Researcher: The target is PglB from Lachnospiraceae: MERLLILGAGQYGTVAKETAEAMGIFDEINFLDDSSENAVGKIEDIEKLDYSAAFVAIGNPDVRERLSVLIGDRKLATLIHPKALVMPSAVIGAGSIVEAGAIVCSNVTIGRATIVMSNAVVGHDAKVGNYCQLKYSSSIGERTKIPDKTKVECNVVWSE
The starting nanobody, numbered sequentially, is: QVQLQESGGGLVQAGGSLRLSCAASGRTSGLYSTAWFRQTPGKEREFVAAIFWAGDITLYADSVKGRLTISRGNAKNTVSLQMNVLKPDDTAVYYCAAKVRTPFGLKIYWGQGTQVTVSS

Folding the sequences together gives this model.
Amino acid sequence: MERLLILGAGQYGTVAKETAEAMGIFDEINFLDDSSENAVGKIEDIEKLDYSAAFVAIGNPDVRERLSVLIGDRKLATLIHPKALVMPSAVIGAGSIVEAGAIVCSNVTIGRATIVMSNAVVGHDAKVGNYCQLKYSSSIGERTKIPDKTKVECNVVWSE
Amino acid sequence: QVQLQESGGGLVQAGGSLRLSCAASGRTSGLYSTAWFRQTPGKEREFVAAIFWAGDITLYADSVKGRLTISRGNAKNTVSLQMNVLKPDDTAVYYCAAKVRTPFGLKIYWGQGTQVTVSS
């Protein structure tokens, strides 16, 4: 039984849930949230629940880091949409999401709990840090290093 | 767990053709991509071609562009590599590799390999 918990039932929680549904590998997908009626419990209750994997659907990188550390790498879900293009040699860090239409090129490393939004392109041999957010249609140049907790805005080209 | 079975290797003269096949069995839900790699003794394993199951997007190494074609095979969960105008430099063991989505990322599975030998 593959049970996914999504921490955060806000707008990005819906994006994460739809990505996980498209993956077709989870038997149950539920939210944890401190205020949403759509949640099965509060985020603080996670240690009391039976689950296979958890994903932190929270934009704030400091909060995402804290919750990711609490969950631990062994249970952090990595969500890769079927229509994302992740090249054979690329490595995606624990807790990250790669949305539909994103492209992660050859020899790229994506750090822990990093969000790669739709139509973002990460050029070959780039190294993207932990807890980053590469927003819609952003482009990371080849061999470029992106520091931890960086937000690259929509349509921005970031290169060395 | 996913098992991959390659077939179609063999001996062929330069300029000839072969068709390799890779059949995936077992827990194939979440099948994300299938690729071919090749390896000659003493060298690192080299990417040849890949197909992504969503949308049938294909990729090729520069060394094989225009001569090799990756496509879905006729059987379920099968991928074919059509190899034309073969050269002695194409001699290698060809490995099928499949990436499958898991809750924790993509897991790669390898076949046992099939020998392709191209004589001058």

Modeller: All structures and binding outcomes here are computed predictions, not measurements.

Researcher: What does Y32Q in CDR1 do?

Modeller: It gives a predicted loss. The binder's Tyr32 lies against target Ile80, Pro82, Ala84 and Val86 and hydrogen-bonds to the backbone of the last two. Glutamine yields no reliable pose, perhaps because it lacks the ring's broad surface.

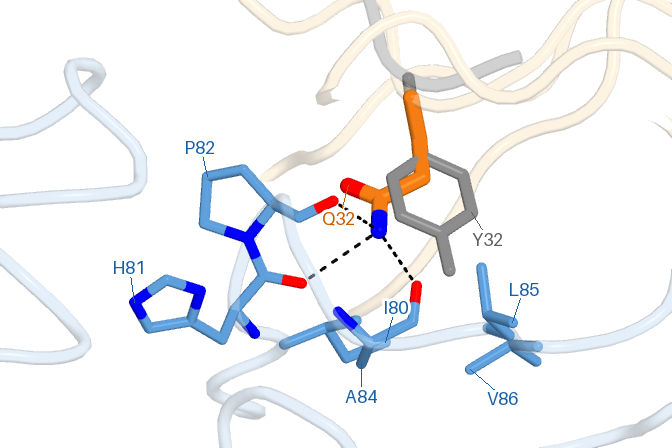
Y32Q near target Ile80, Pro82, Ala84 and Val86, with the old side chain gray, the new orange and the target blue. Here and below, any dashes link polar atoms that lie close in one sampled model; the text follows the consensus of the predictions, so the two can differ.

Researcher: And K99F in CDR3?

Modeller: That is a large predicted gain, and it becomes the baseline. Phenylalanine gives up lysine's hydrogen bond to the backbone of target Pro88 but still rests against that proline, while binder Leu106 loses target Val86. An uncharged side chain may suit this nonpolar spot better.

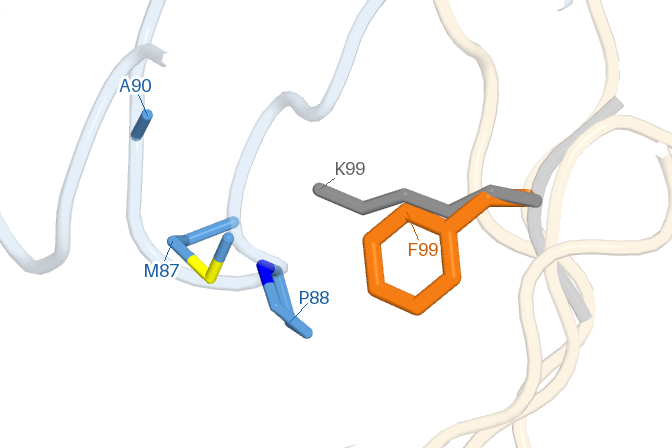
K99F beside target Met87, Pro88 and Ala90.

Researcher: What about A54N in CDR2 with L106N in CDR3?

Modeller: The pair is strongly disfavored by the calculation. Binder Ala54 sat against target Pro82 and Lys83, and binder Leu106 against target Ile80; now no dependable pose emerges. Both edits make nonpolar contact residues polar, and their effects cannot be separated.

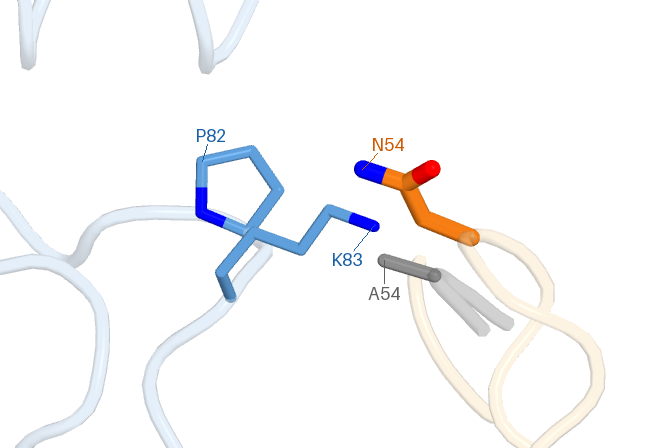
A54N beside target Pro82 and Lys83.

Researcher: How does F52S in CDR2 fare?

Modeller: The modelled interaction gets much weaker. The binder's Phe52 covers target Leu85 and Val86, and with serine the complex cannot be placed confidently. A small polar side chain probably leaves that hydrophobic patch uncovered.

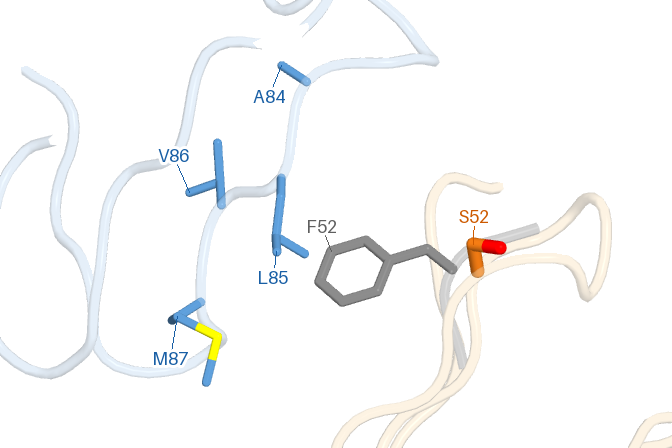
F52S near target Leu85 and Val86.

Researcher: What happens with T102L in CDR3?

Modeller: The predicted effect is strongly negative. Binder Thr102 only grazes target Met23, Ile25 and Thr78, yet leucine leaves the pose uncertain. Such light contacts don't explain the loss; threonine may help shape the loop.

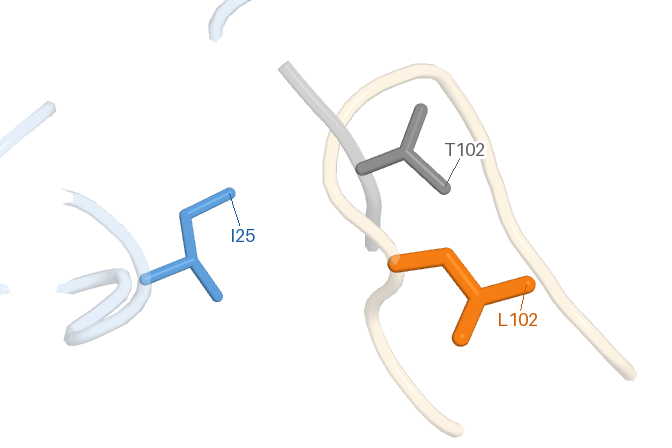
T102L beside target Ile25.

Researcher: And G30P in CDR1?

Modeller: Predicted binding is essentially unchanged, so the baseline stays. Proline settles against target Ile25, which glycine only brushed, but the extra contact brings no evident benefit.

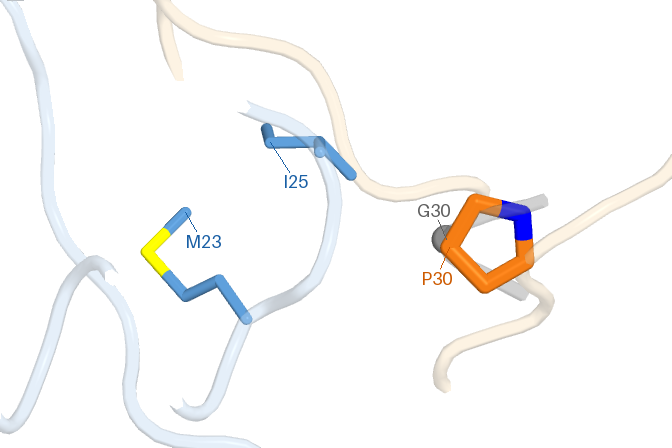
G30P near target Met23 and Ile25.

Researcher: What does L106M do?

Modeller: This is expected to be a much weaker binder. Leucine sat firmly on target Ile80, whereas methionine hardly reaches it. Binder Arg101 picks up Ile80 but loses its hydrogen bond to the backbone of target Met23. Hydrophobicity alone seems insufficient here.

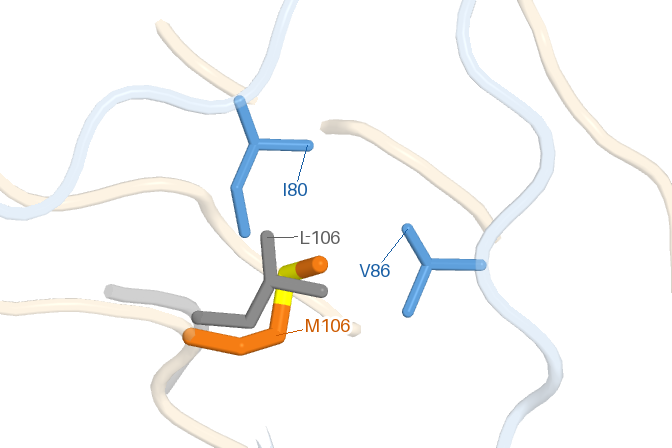
L106M near target Ile80 and Val86.

Researcher: How about F104R in CDR3?

Modeller: The calculation disfavors it. The binder's phenylalanine nestles against target Ala53, Arg74, Lys75 and Leu76. Arginine trades that for hydrogen bonds to the backbone of target Arg74 and, through its own backbone, to target Thr78. Binder Pro103 also gains target Glu2, but these additions apparently don't repay the lost ring packing.

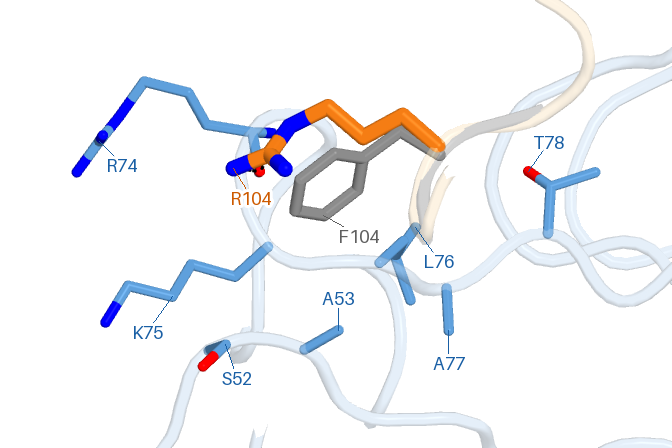
F104R among target Ala53, Arg74, Lys75, Leu76 and Thr78.

Researcher: And its neighbor, with G105V?

Modeller: A large predicted loss follows. Both residues merely skim target Thr78, and binder Phe104 even gains a backbone hydrogen bond to it. The contacts don't account for this; the loop may need a backbone conformation that glycine adopts more easily.

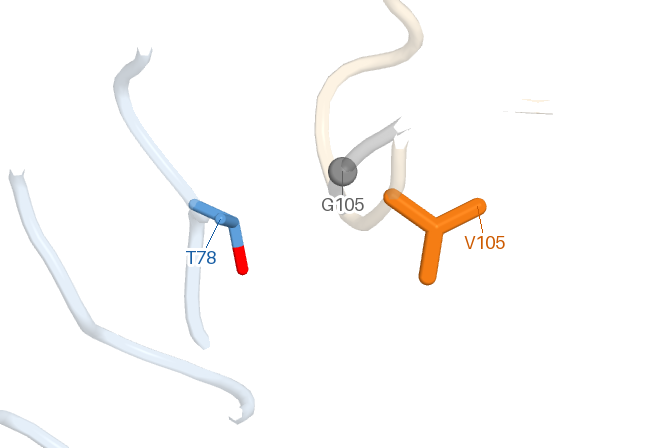
G105V beside target Thr78.

Researcher: What comes of L106V?

Modeller: The modelled interaction becomes far weaker, with no trustworthy pose. Valine may be too short to replace leucine against target Ile80. Together with the methionine result, this suggests that leucine's particular length and branching matter.

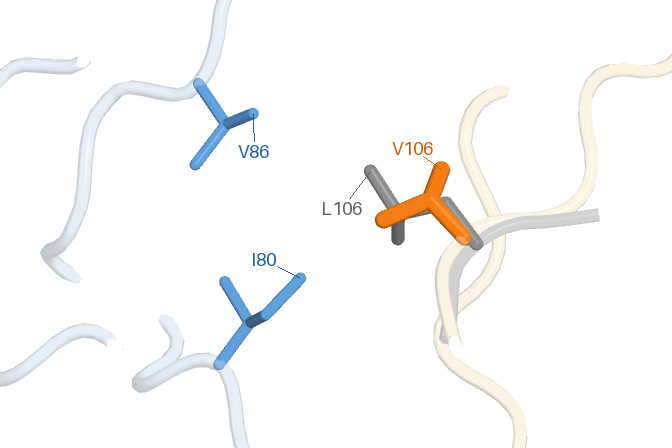
L106V near target Ile80 and Val86.

Researcher: What about I57L in CDR2?

Modeller: The predicted effect is negative. Both isomers lie against target Leu85, so the contacts offer no explanation, though moving the branch point could alter the fit.

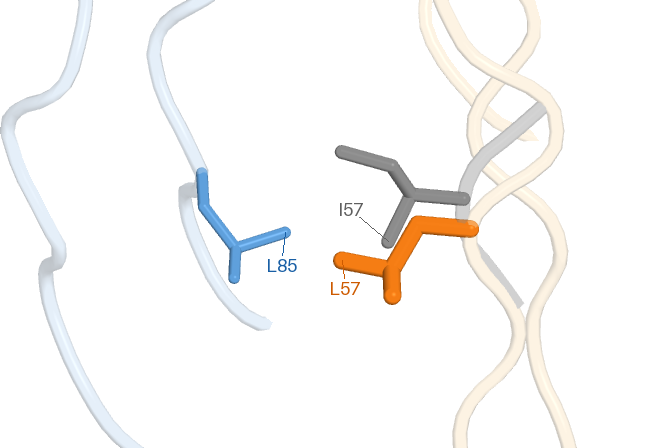
I57L beside target Leu85.

Researcher: How does R101T in CDR3 turn out?

Modeller: It is favored by the calculation and becomes the baseline. Arginine leaned on target Met23 and Pro82 and hydrogen-bonded to the Met23 backbone. Threonine drops that bond and Pro82, keeps its packing on Met23 and adds target Ile25. These nonpolar neighbors probably prefer an uncharged partner.

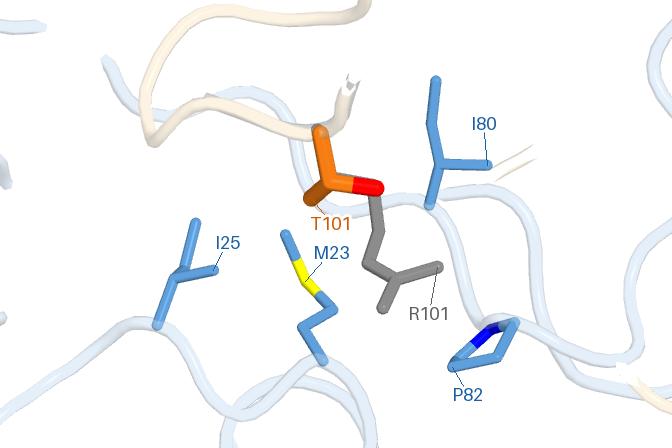
R101T among target Met23, Ile25, Ile80 and Pro82.

Researcher: And Y32M?

Modeller: That brings a large predicted loss. Methionine contacts target Ile80 and Ala84, but loses tyrosine's packing on Pro82 and Val86 and both hydrogen bonds to the target backbone. Binder Ala54 also loses target Pro82, while binder Leu106 regains target Val86. Neither glutamine nor methionine substitutes, suggesting that ring and hydroxyl work together.

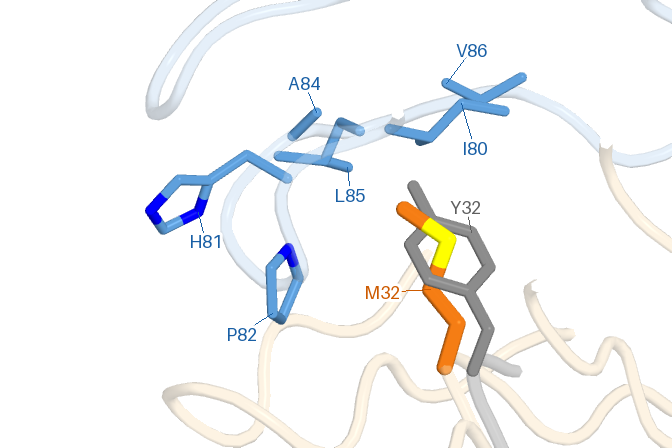
Y32M near target Ile80, Pro82, Ala84 and Val86.

Researcher: What does a step combining F99Q and T101L give?

Modeller: The modelled interaction gets stronger, and both edits enter the baseline. Binder Gln99 stays against target Pro88 and adds a hydrogen bond to the backbone of target Val86. Binder Leu101 keeps target Met23 and exchanges Ile25 for Ile80.

Elsewhere, binder Pro103 and Leu106 gain target Glu2 and Val86 respectively, while binder Phe47 and Leu59 lose target Pro88 and Met87. The new bond and the larger hydrophobic side chain could each help, but neither can be credited alone.

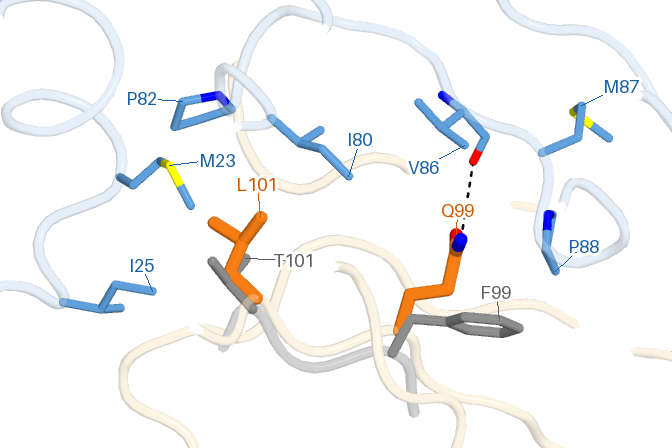
F99Q and T101L near target Met23, Ile80, Val86 and Pro88.

Researcher: What about G30K with P103A in CDR3?

Modeller: The predicted effect is neutral, and neither is kept. Binder Lys30 rests on target Ile25, which glycine scarcely met. Binder Ala103 loses proline's contacts with target Glu2 and Ile25, but retains Phe26 and the backbone-to-backbone hydrogen bond with Thr78. The edits may offset each other, or both may matter little.

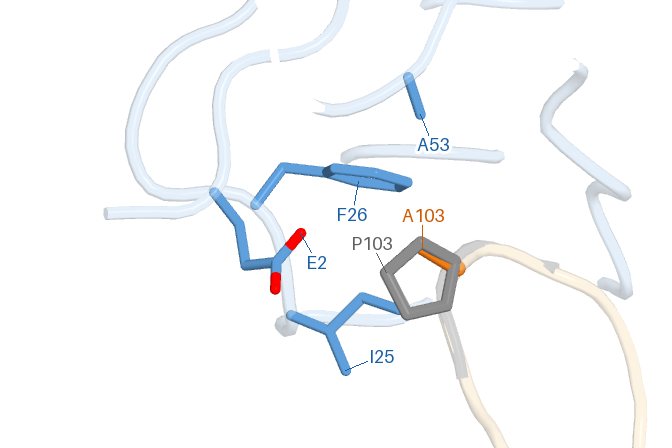
P103A near target Glu2, Ile25 and Phe26.

Researcher: And F52Y with Q99I?

Modeller: The calculation sees no real change, so the baseline stands. Binder Tyr52 keeps target Leu85 and swaps packing on Val86 for a hydrogen bond to its backbone. Binder Ile99 loses glutamine's bond to that same residue and makes no consistent target contact. One bond may be standing in for the other.

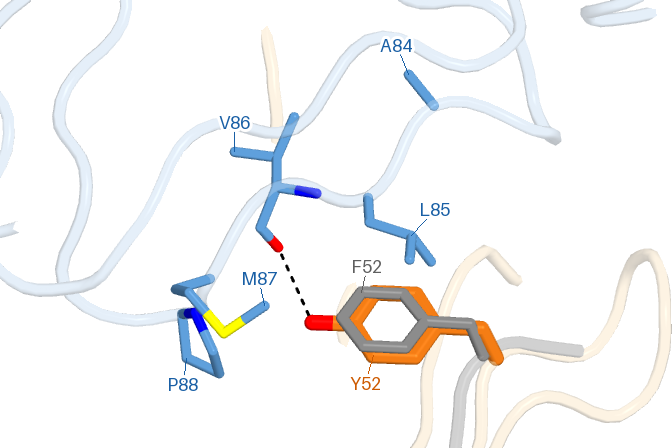
F52Y near target Leu85 and Val86.

Researcher: Which design comes out best overall?

Modeller: The one carrying K99Q and R101L relative to the start. It shows a large predicted gain and a confidently modelled interface. Its sequence is: QVQLQESGGGLVQAGGSLRLSCAASGRTSGLYSTAWFRQTPGKEREFVAAIFWAGDITLYADSVKGRLTISRGNAKNTVSLQMNVLKPDDTAVYYCAAQVLTPFGLKIYWGQGTQVTVSS

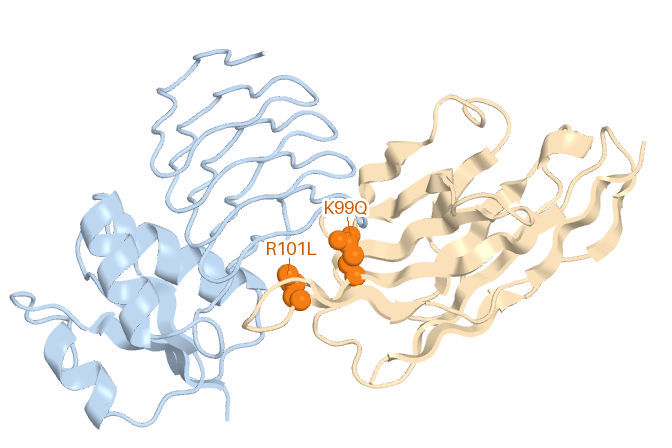
The whole final complex, with the target pale blue, the binder pale orange and side chains differing from the start as orange spheres.

Researcher: What does this target want from a binder?

Modeller: The predictions favor nonpolar cover over the target's loop from Ile80 to Pro88, with hydrogen bonds to its backbone. On the binder, that means tyrosine at 32, an aromatic ring at 52, isoleucine at 57 and leucine at 106. Binder Phe104 packs a further patch around target Ala53, Lys75 and Leu76.

Uncharged residues are favored at binder positions 99 and 101. The best pairing has glutamine bonding to the backbone of target Val86 and leucine against target Met23 and Ile80. Binder positions 30 and 103 appear more tolerant, although 103 changes only in a paired step.

The predictions argue against removing the rings at binder positions 32, 52 and 104, against even conservative swaps at 57 and 106, and against bulkier hydrophobic replacements for the binder's Thr102 and Gly105. They also suggest that a new hydrogen bond need not make up for lost packing.